Engineer: The target is a DUF6036 family nucleotidyltransferase: MTSDILESIQAAFDKEGTRFIVVGGLATIAHGYLRATTDIDIVIDLVPESIERAFAALESIGYKPHLPITAKAFSNPETRHSWATEKNMTVLQFWSEKYPVIAIDLFVEAPFDFRKEWETAYKQSLTTKASPIHFVSLASLIAMKEKAGRPQDLADLEHLRSIQEQIEPK

The starting design is an 86-residue minibinder: MSELERILREARKRAFKRTYKRFTGSPPTEEELKDIDFDGLEGIEDKFLDLMSPFIDSEEDREYVRSPFRRLFARLLRAMLRRLLQ

Co-folded model of the target and the binder:
């Protein structure tokens, strides 16, 4: 169950003392467009200490990268940039033998200022045992999908813009 | 070329592209696909591992990637064949 895995991620990140923001399909659902998604897309604060803690958190719940990339290698911003530009790599995918259908996608480069976005994130509490899940704000989600422009992003944008219009301030 | 052979080639190519996307988050470019022979299964795995070369420094690293590639590619190939042969 995707919500169970998301709760496990949050509990593991709480234990390691680090943070993540949910983006992509689950954030689309959180803002009110219900559609199928199988991936959990996350952004973290891309500093070495946070990266090491995030890798440890994911490993503690049985999630390993598909590629032999260590937290140390991932911590080097020039290396991450070369992956993004030379291989068009947008995420490092983590997968679990226990939950092989549901991958966790960790963004290789920051799509927003993490600390600023943390303050404006849309929060939901799934359990009293862990901190609230932080989802990217609707405005930032729309901006990210506009920049990406893939077919699923364009489909999502139609609905998200409609939702944004209905929330519009007076 | 028979219609079945065309379907099999297309299924292999689609499964490869989806497998690559599951590993990296993005589909491969047409240039990356250019030299891959999808008429059979031979060489597809080694071509995939070659495309992962920025992440793979040793035979141990290649072995790390080989098993999850085989499992995922085989599963996606079977699913794609069922869809295309209906």
């Amino acid at each position: 169950m995707t919500s169970d895995i998301l709760e496990s991620i949050q509990a593991a990140f709480d234990k390691e003392g680090t943070r993540f923001i949910v983006v992509g399909g689950l954030a689309t659902i959180a803002h009110g467009y219900l559609r199928a998604t199988t991936d959990i897309d996350i952004v973290i604060d891309l500093v070495p200490e946070s990266i090491e803690r995030a890798f440890a958190a994911l490993e503690s719940i049985g999630y390993k990268p598909h590629l032999p990339i260590t937290a140390k290698a991932f911590s080097n911003p020039e290396t991450r940039h070369s992956w993004a530009t030379e291989k068009n790599m947008t995420v490092l995918q983590f997968w679990s033998e226990k939950y092989p259908v549901i991958a966790i996608d960790l963004f290789v480069e920051a799509p927003f200022d993490f600390r600023k976005e943390w303050e404006t994130a849309y929060k939901q509490s799934l359990t009293t045992k862990a901190s609230p899940i932080h989802f990217v704000s609707l405005a930032s989600l729309i901006a990210m999908k506009e920049k990406a422009g893939r077919p699923q992003d364009l489909a999502d944008l139609e609905h998200l813009r409609s939702i944004q219009e209905q929330i519009e301030p007076k | 070329m028979s219609e079945l052979e065309r379907i099999l080639r297309e299924a292999r190519k689609r499964a490869f592209k989806r497998t690559y996307k599951r590993f990296t988050g993005s589909p491969p470019t047409e240039e990356e696909l250019k030299d891959i022979d999808f008429d059979g299964l031979e060489g597809i795995e080694d071509k995939f591992l070659d495309l992962m070369s920025p992440f793979i420094d040793s035979e141990e690293d290649r072995e790390y990637v080989r098993s999850p590639f085989r499992r995922l590619f085989a599963r996606l190939l079977r699913a794609m064949l069922r869809r295309l042969l209906q």

Where do they meet?

Analyst: Mainly along a target loop running from Pro65 to Ile69. The binder's Phe55 rests against target Leu67, Ile69, Trp83 and Met89, while its Phe23, Asp61, Tyr64 and Val65 also line that loop. Other contacts reach target Lys87, Asn88, Gln93 and Trp95. All structures and outcomes here are computed predictions, untested by experiment. Each variant is built on the baseline, the best design so far, and compared with it.

Engineer: T24L changes a threonine in binder helix 1 that only grazes target Met89. Would this variant bind less well than the starting design?

Analyst: No, it is predicted to bind better, and it becomes the baseline. Leu24 lies against target Lys87 and Met89, though binder Arg22 gives up a hydrogen bond to target Gln93. The longer, nonpolar side chain probably covers the methionine and the lysine's hydrocarbon stem more fully.

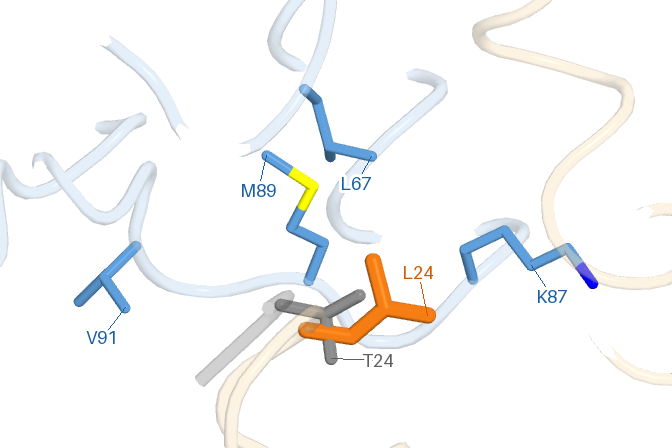
T24L beside target Leu67, Lys87, Met89 and Val91, with the old side chain gray, the new one orange and target residues blue. Here and below, any dashes link polar atoms that lie close in one sampled model; the discussion ignores those that don't recur across predictions.

Engineer: In binder helix 3, Phe55 contacts target Leu67, Ile69, Trp83, Lys87 and Met89; in helix 4, Asp61 meets target Pro68. True or false: F55Y with D61F changes binding very little.

Analyst: False; predicted binding deteriorates sharply, with no reliable placement on the target. A hydroxyl may be unwelcome in that greasy patch, or a ring too bulky at position 61, but the effects can't be separated.

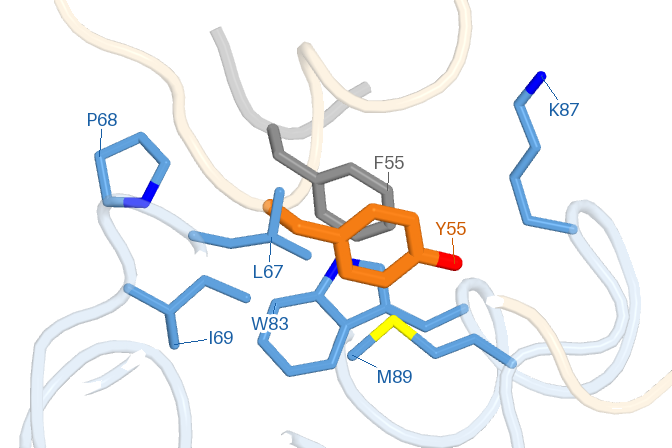
F55Y laid onto the baseline pose, with target Leu67, Pro68, Ile69, Trp83, Lys87 and Met89.

Engineer: Is binding preserved, improved or reduced when D61T alone replaces that aspartate against target Pro68?

Analyst: Greatly reduced in the prediction, which finds no dependable bound arrangement. Contact with a proline hardly explains such sensitivity. Aspartate's charge may matter, or the beta-branched threonine may suit the helix poorly.

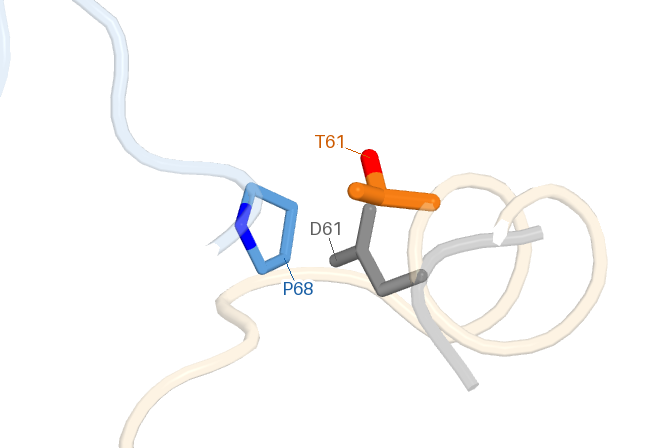
D61T overlaid on the baseline pose beside target Pro68.

Engineer: Met52, in binder helix 3, just brushes target Leu67. Would the M52Y variant bind less well than the baseline?

Analyst: Yes, it is expected to bind far less well, and its position on the target becomes uncertain. A rigid ring may not fit where flexible methionine does.

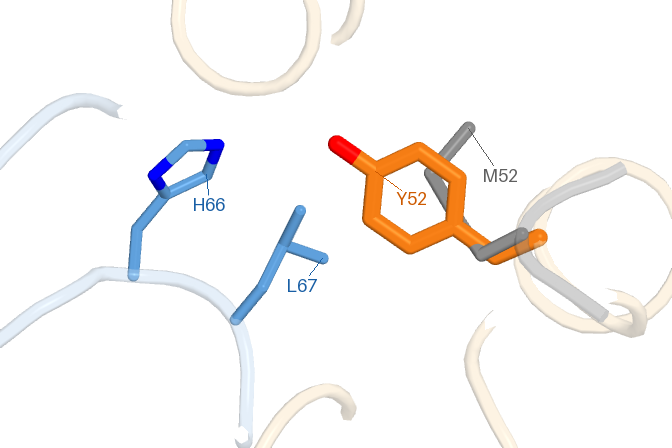
M52Y with target His66 and Leu67.

Engineer: The binder's loop residue Thr29 lightly touches target Asn88, and its helix 3 residue Pro54 leans on target Lys87. True or false: T29R with P54D changes binding very little.

Analyst: False; modelled binding deteriorates severely, leaving no trustworthy complex. An aspartate near a lysine could in principle form a salt bridge, but nothing here supports one, and either change could be responsible.

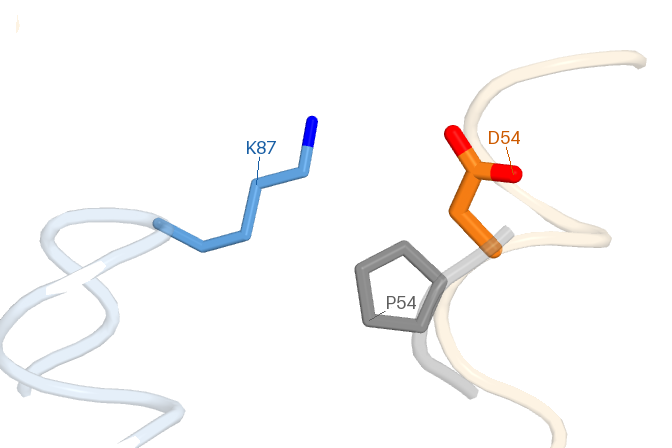
P54D placed on the baseline pose next to target Lys87.

Engineer: In binder helix 3, Leu51's backbone hydrogen-bonds to target Lys87. In helix 4, Tyr64 bonds to the backbone of target Pro65 and lies against Leu67 and Pro68. Is binding preserved, improved or reduced following L51F with Y64E?

Analyst: Predicted binding is much reduced, and no clear docking emerges. Glutamate would put a charge where a ring covers nonpolar residues, though added bulk at position 51 may also hurt.

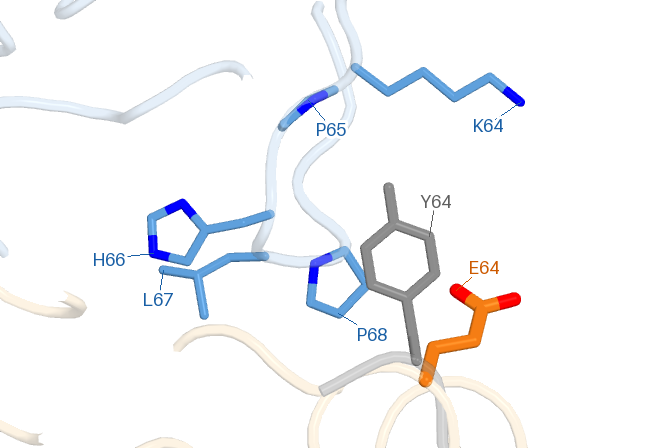
Y64E with target Lys64, Pro65, His66, Leu67 and Pro68.

Engineer: T29L with Y64F alters the binder threonine near target Asn88 and that same tyrosine on the target loop. Would this variant bind less well?

Analyst: Yes, far less well by prediction, without a settled binding mode. Phenylalanine keeps the ring but lacks the hydroxyl, so losing the bond to target Pro65 is a plausible cause. T29L can't be ruled out.

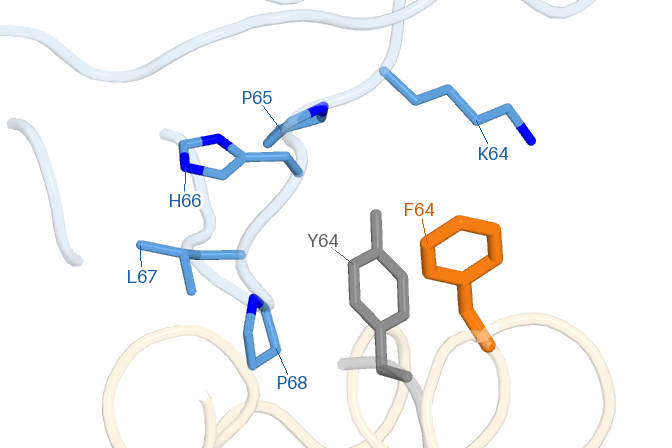
Y64F laid onto the baseline pose, with target Lys64, Pro65, His66, Leu67 and Pro68.

Engineer: Leu41, in binder helix 3, has no persistent target contact, while the binder's own Pro68, in helix 4, sits against target Trp95. True or false: L41I with P68R changes binding very little.

Analyst: False; predicted binding improves greatly, and both changes join T24L in the baseline. Arg68 keeps the Trp95 contact and hydrogen-bonds to target His66. Binder Tyr64 gains a bond to Trp95, and the backbone of binder Gly25 bonds to target Thr90. Meanwhile, Tyr64 leaves target Leu67, and binder Pro54 leaves target Lys87. Arginine's reach and the removal of a helix proline are likely reasons, but neither change is tested alone.

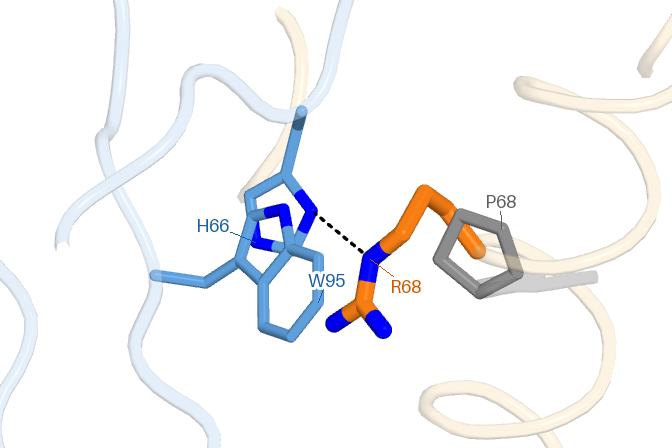
P68R with target His66 and Trp95.

Engineer: Tyr20, in binder helix 1, skims target Lys87. Is binding preserved, improved or reduced following Y20W?

Analyst: Preserved, as modelled, so the baseline stays. Trp20 finds no lasting contact, and binder Pro54 replaces Leu24 against target Lys87. The binder's Arg71 loses a salt bridge to target Glu97, and its Arg75 a hydrogen bond to target Pro100, suggesting that these links are dispensable.

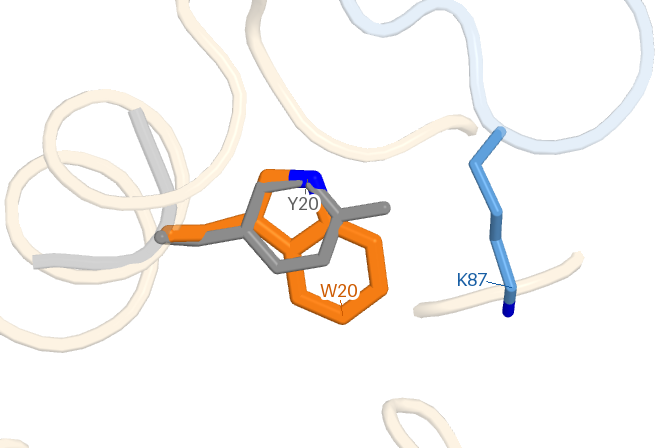
Y20W with target Lys87.

Engineer: Binder Leu24 rests on target Lys87 and Met89, and both it and the adjacent loop residue Gly25 bond through their backbones to target Thr90. Would L24S with G25F bind less well?

Analyst: Yes, computed binding is far weaker, with no reliable pose. Serine offers little nonpolar surface, and phenylalanine may disfavor a backbone turn that glycine allows. Either could disturb the pairing with Thr90.

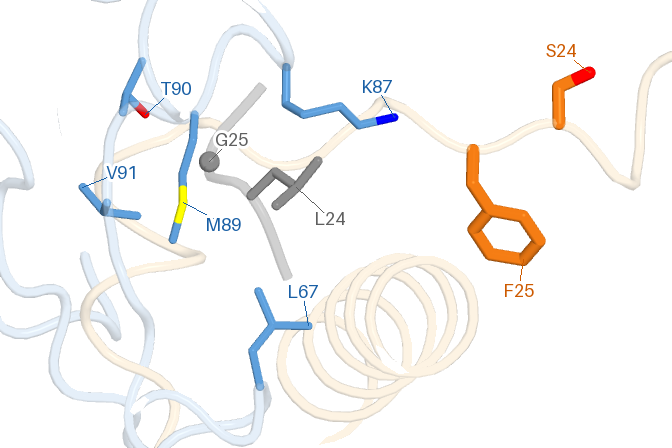
L24S and G25F overlaid on the baseline pose, with target Leu67, Lys87, Met89, Thr90 and Val91.

Engineer: True or false: L24D with G25A, at those same partners of target Thr90, changes binding very little.

Analyst: False; predicted binding deteriorates steeply, and the placement is again uncertain. Aspartate may be costly to bury against target Met89 despite the nearby lysine, or even alanine may be too large at position 25.

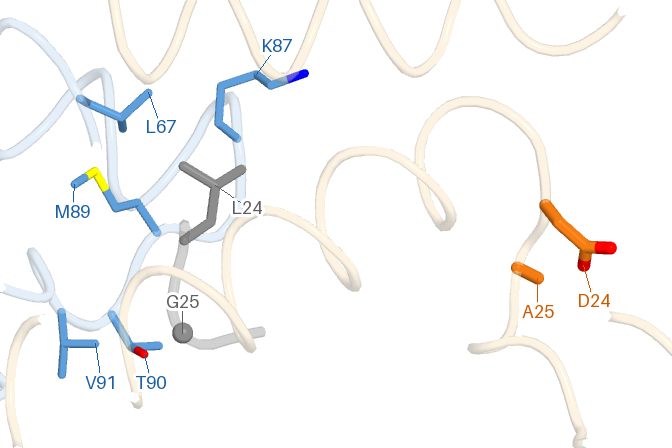
L24D and G25A overlaid on the baseline pose, with target Leu67, Lys87, Met89, Thr90 and Val91.

Engineer: L24V shortens the side chain lying on target Lys87 and Met89. Is binding preserved, improved or reduced?

Analyst: Greatly reduced, the prediction says. Val24 retains Met89 and the backbone bond to target Thr90 but loses Lys87, and binder Arg75 releases target Pro100. Y20W loses those contacts harmlessly, so they don't explain the drop. Valine is short and beta-branched like the original threonine, which suggests that leucine's shape matters.

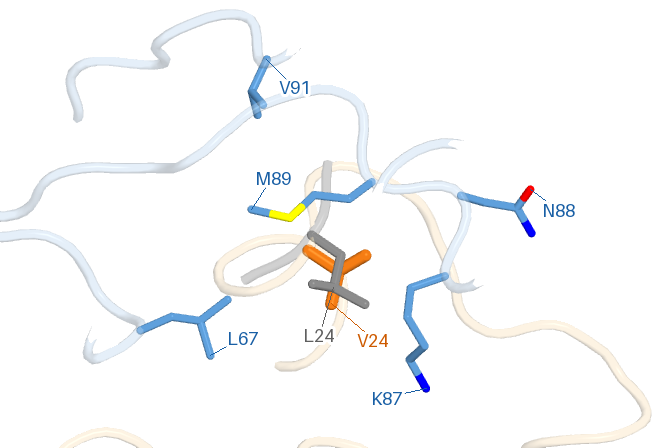
L24V with target Leu67, Lys87, Asn88, Met89 and Val91.

Engineer: Lys34, in binder helix 2, makes no regular contact with the target. Would the K34E variant bind less well?

Analyst: No, it is predicted to bind about as well, and the baseline is unchanged. Glu34 also stays clear of the target, which probably explains the tolerance. Binder Arg75's bond to target Pro100 disappears at no evident cost.

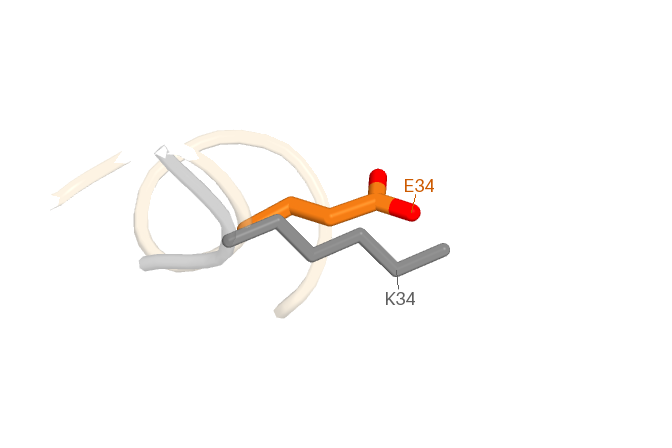
K34E, with no target residue near enough to draw.

Engineer: Binder Tyr20 grazes target Lys87, and Leu72, in helix 4, just reaches target His66. True or false: Y20I with L72T changes binding very little.

Analyst: False; modelled binding deteriorates heavily, with no convincing complex. Such faint contacts don't account for that. Both changes put smaller, beta-branched residues into helices, so the binder's own fold may suffer.

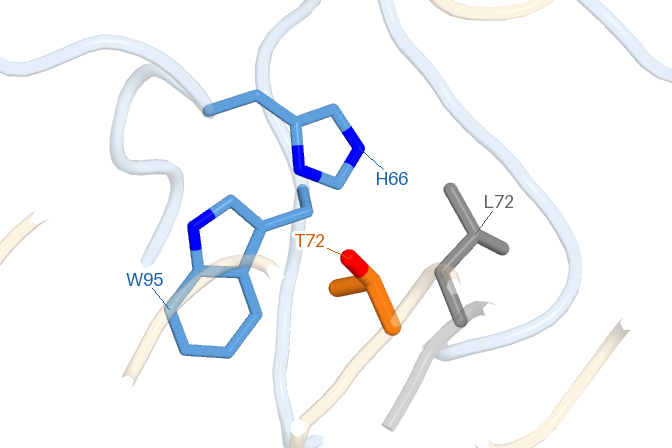
L72T placed on the baseline pose, with target His66 and Trp95.

Engineer: Arg22, in binder helix 1, forms a salt bridge with target Asp39 and touches Gln93. Binder Arg68 bonds to target His66 and lies on Trp95. Is binding preserved, improved or reduced following R22H with R68I?

Analyst: Reduced, by prediction. His22 touches and hydrogen-bonds to Gln93, and Ile68 sits against His66 and Trp95. The salt bridge and the bond to His66 are gone, and either loss could explain the decline.

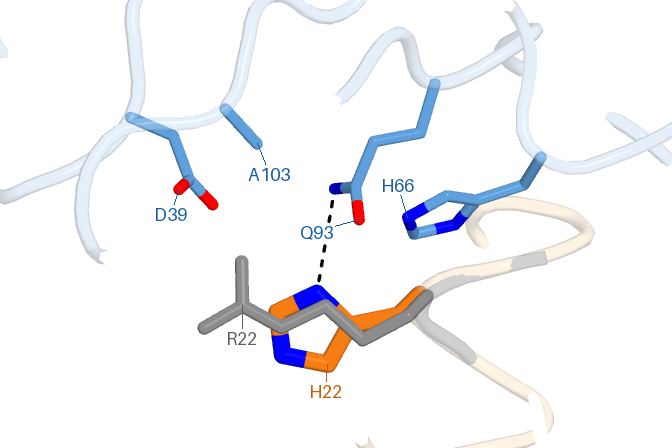
R22H with target Asp39, His66, Gln93 and Ala103.

Engineer: K34E now comes with L76D, in binder helix 4. Neither old residue consistently touches the target. Would this variant bind less well?

Analyst: No, it is expected to bind better, and both changes enter the baseline. Neither new residue makes a stable target contact. Binder Leu72 settles against target His66, while binder Arg22 loses target Asp39 and Gln93. Since K34E alone is neutral, L76D appears responsible, by itself or in combination. The contacts give no clear mechanism, though helix 4 may shift a little.

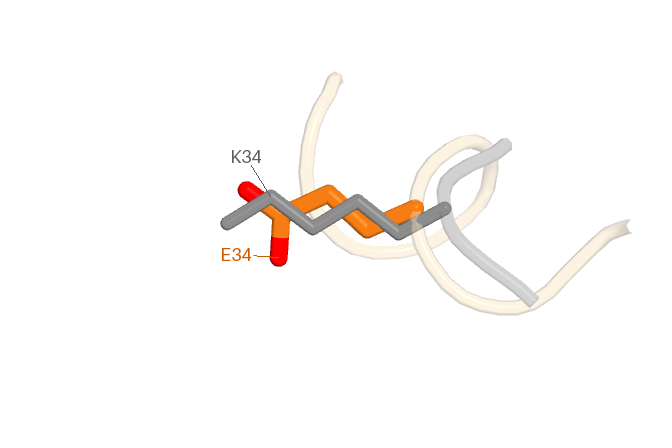
K34E, with no target residue within drawing range.

Engineer: Binder Tyr20 still brushes target Lys87, and the binder's loop residue Pro27 has no sustained contact. True or false: Y20W with P27E changes binding very little.

Analyst: True, as predicted, so neither is kept. Trp20 only skims Lys87, and Glu27 finds no regular partner, so both are probably peripheral. Contacts of binder Leu24 with Lys87 and binder Met52 with target Leu67 lapse without a clear penalty.

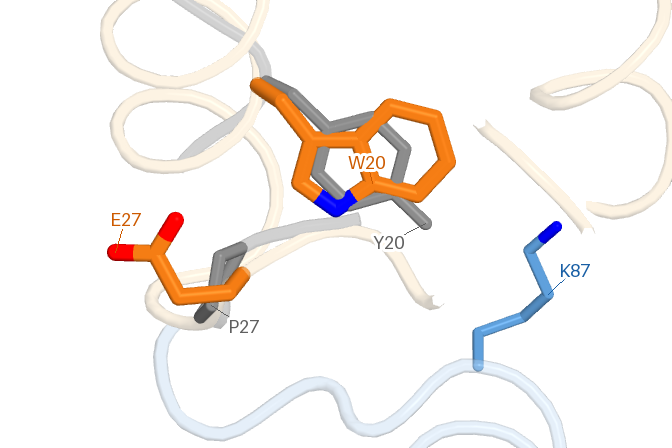
Y20W and P27E with target Lys87.

Engineer: Which design is best overall?

Analyst: The one carrying T24L, K34E, L41I, P68R and L76D. It has a confidently modelled interface and is predicted to bind far better than the start: MSELERILREARKRAFKRTYKRFLGSPPTEEELEDIDFDGIEGIEDKFLDLMSPFIDSEEDREYVRSRFRRLFARDLRAMLRRLLQ

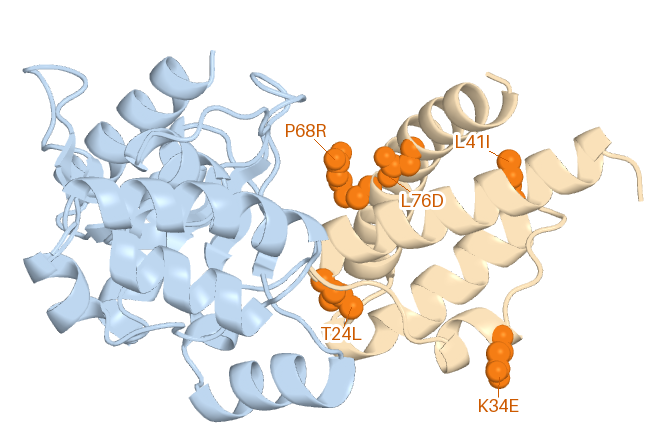
The final complex, with the target pale blue, the binder pale orange and side chains that differ from the start as orange spheres.

Engineer: What does this target want from a binder?

Analyst: The predictions favor nonpolar cover over target Leu67, Ile69, Trp83 and Met89, supplied by the binder's Phe23, Leu24, Met52 and Phe55. Single changes support leucine over threonine or valine at position 24, methionine over tyrosine at 52, and aspartate over threonine at 61, beside target Pro68.

Around that patch they favor hydrogen bonds: the backbone of binder Leu24 and Gly25 to target Thr90, binder Tyr64 to target Pro65 and Trp95, and binder Arg68 to target His66. The case for glycine, tyrosine and arginine rests on paired changes, so it is less certain. Target Lys87 is met by a salt bridge from binder Glu32 and by the backbone of binder Leu51.

On the binder's periphery, the predictions tolerate tryptophan at 20 and glutamate at 27 and 34, and favor aspartate at 76 alongside Glu34. They argue against shortening Leu24 and, more tentatively, against making it polar, adding a side chain at Gly25, adding a hydroxyl to Phe55 or removing the one on Tyr64.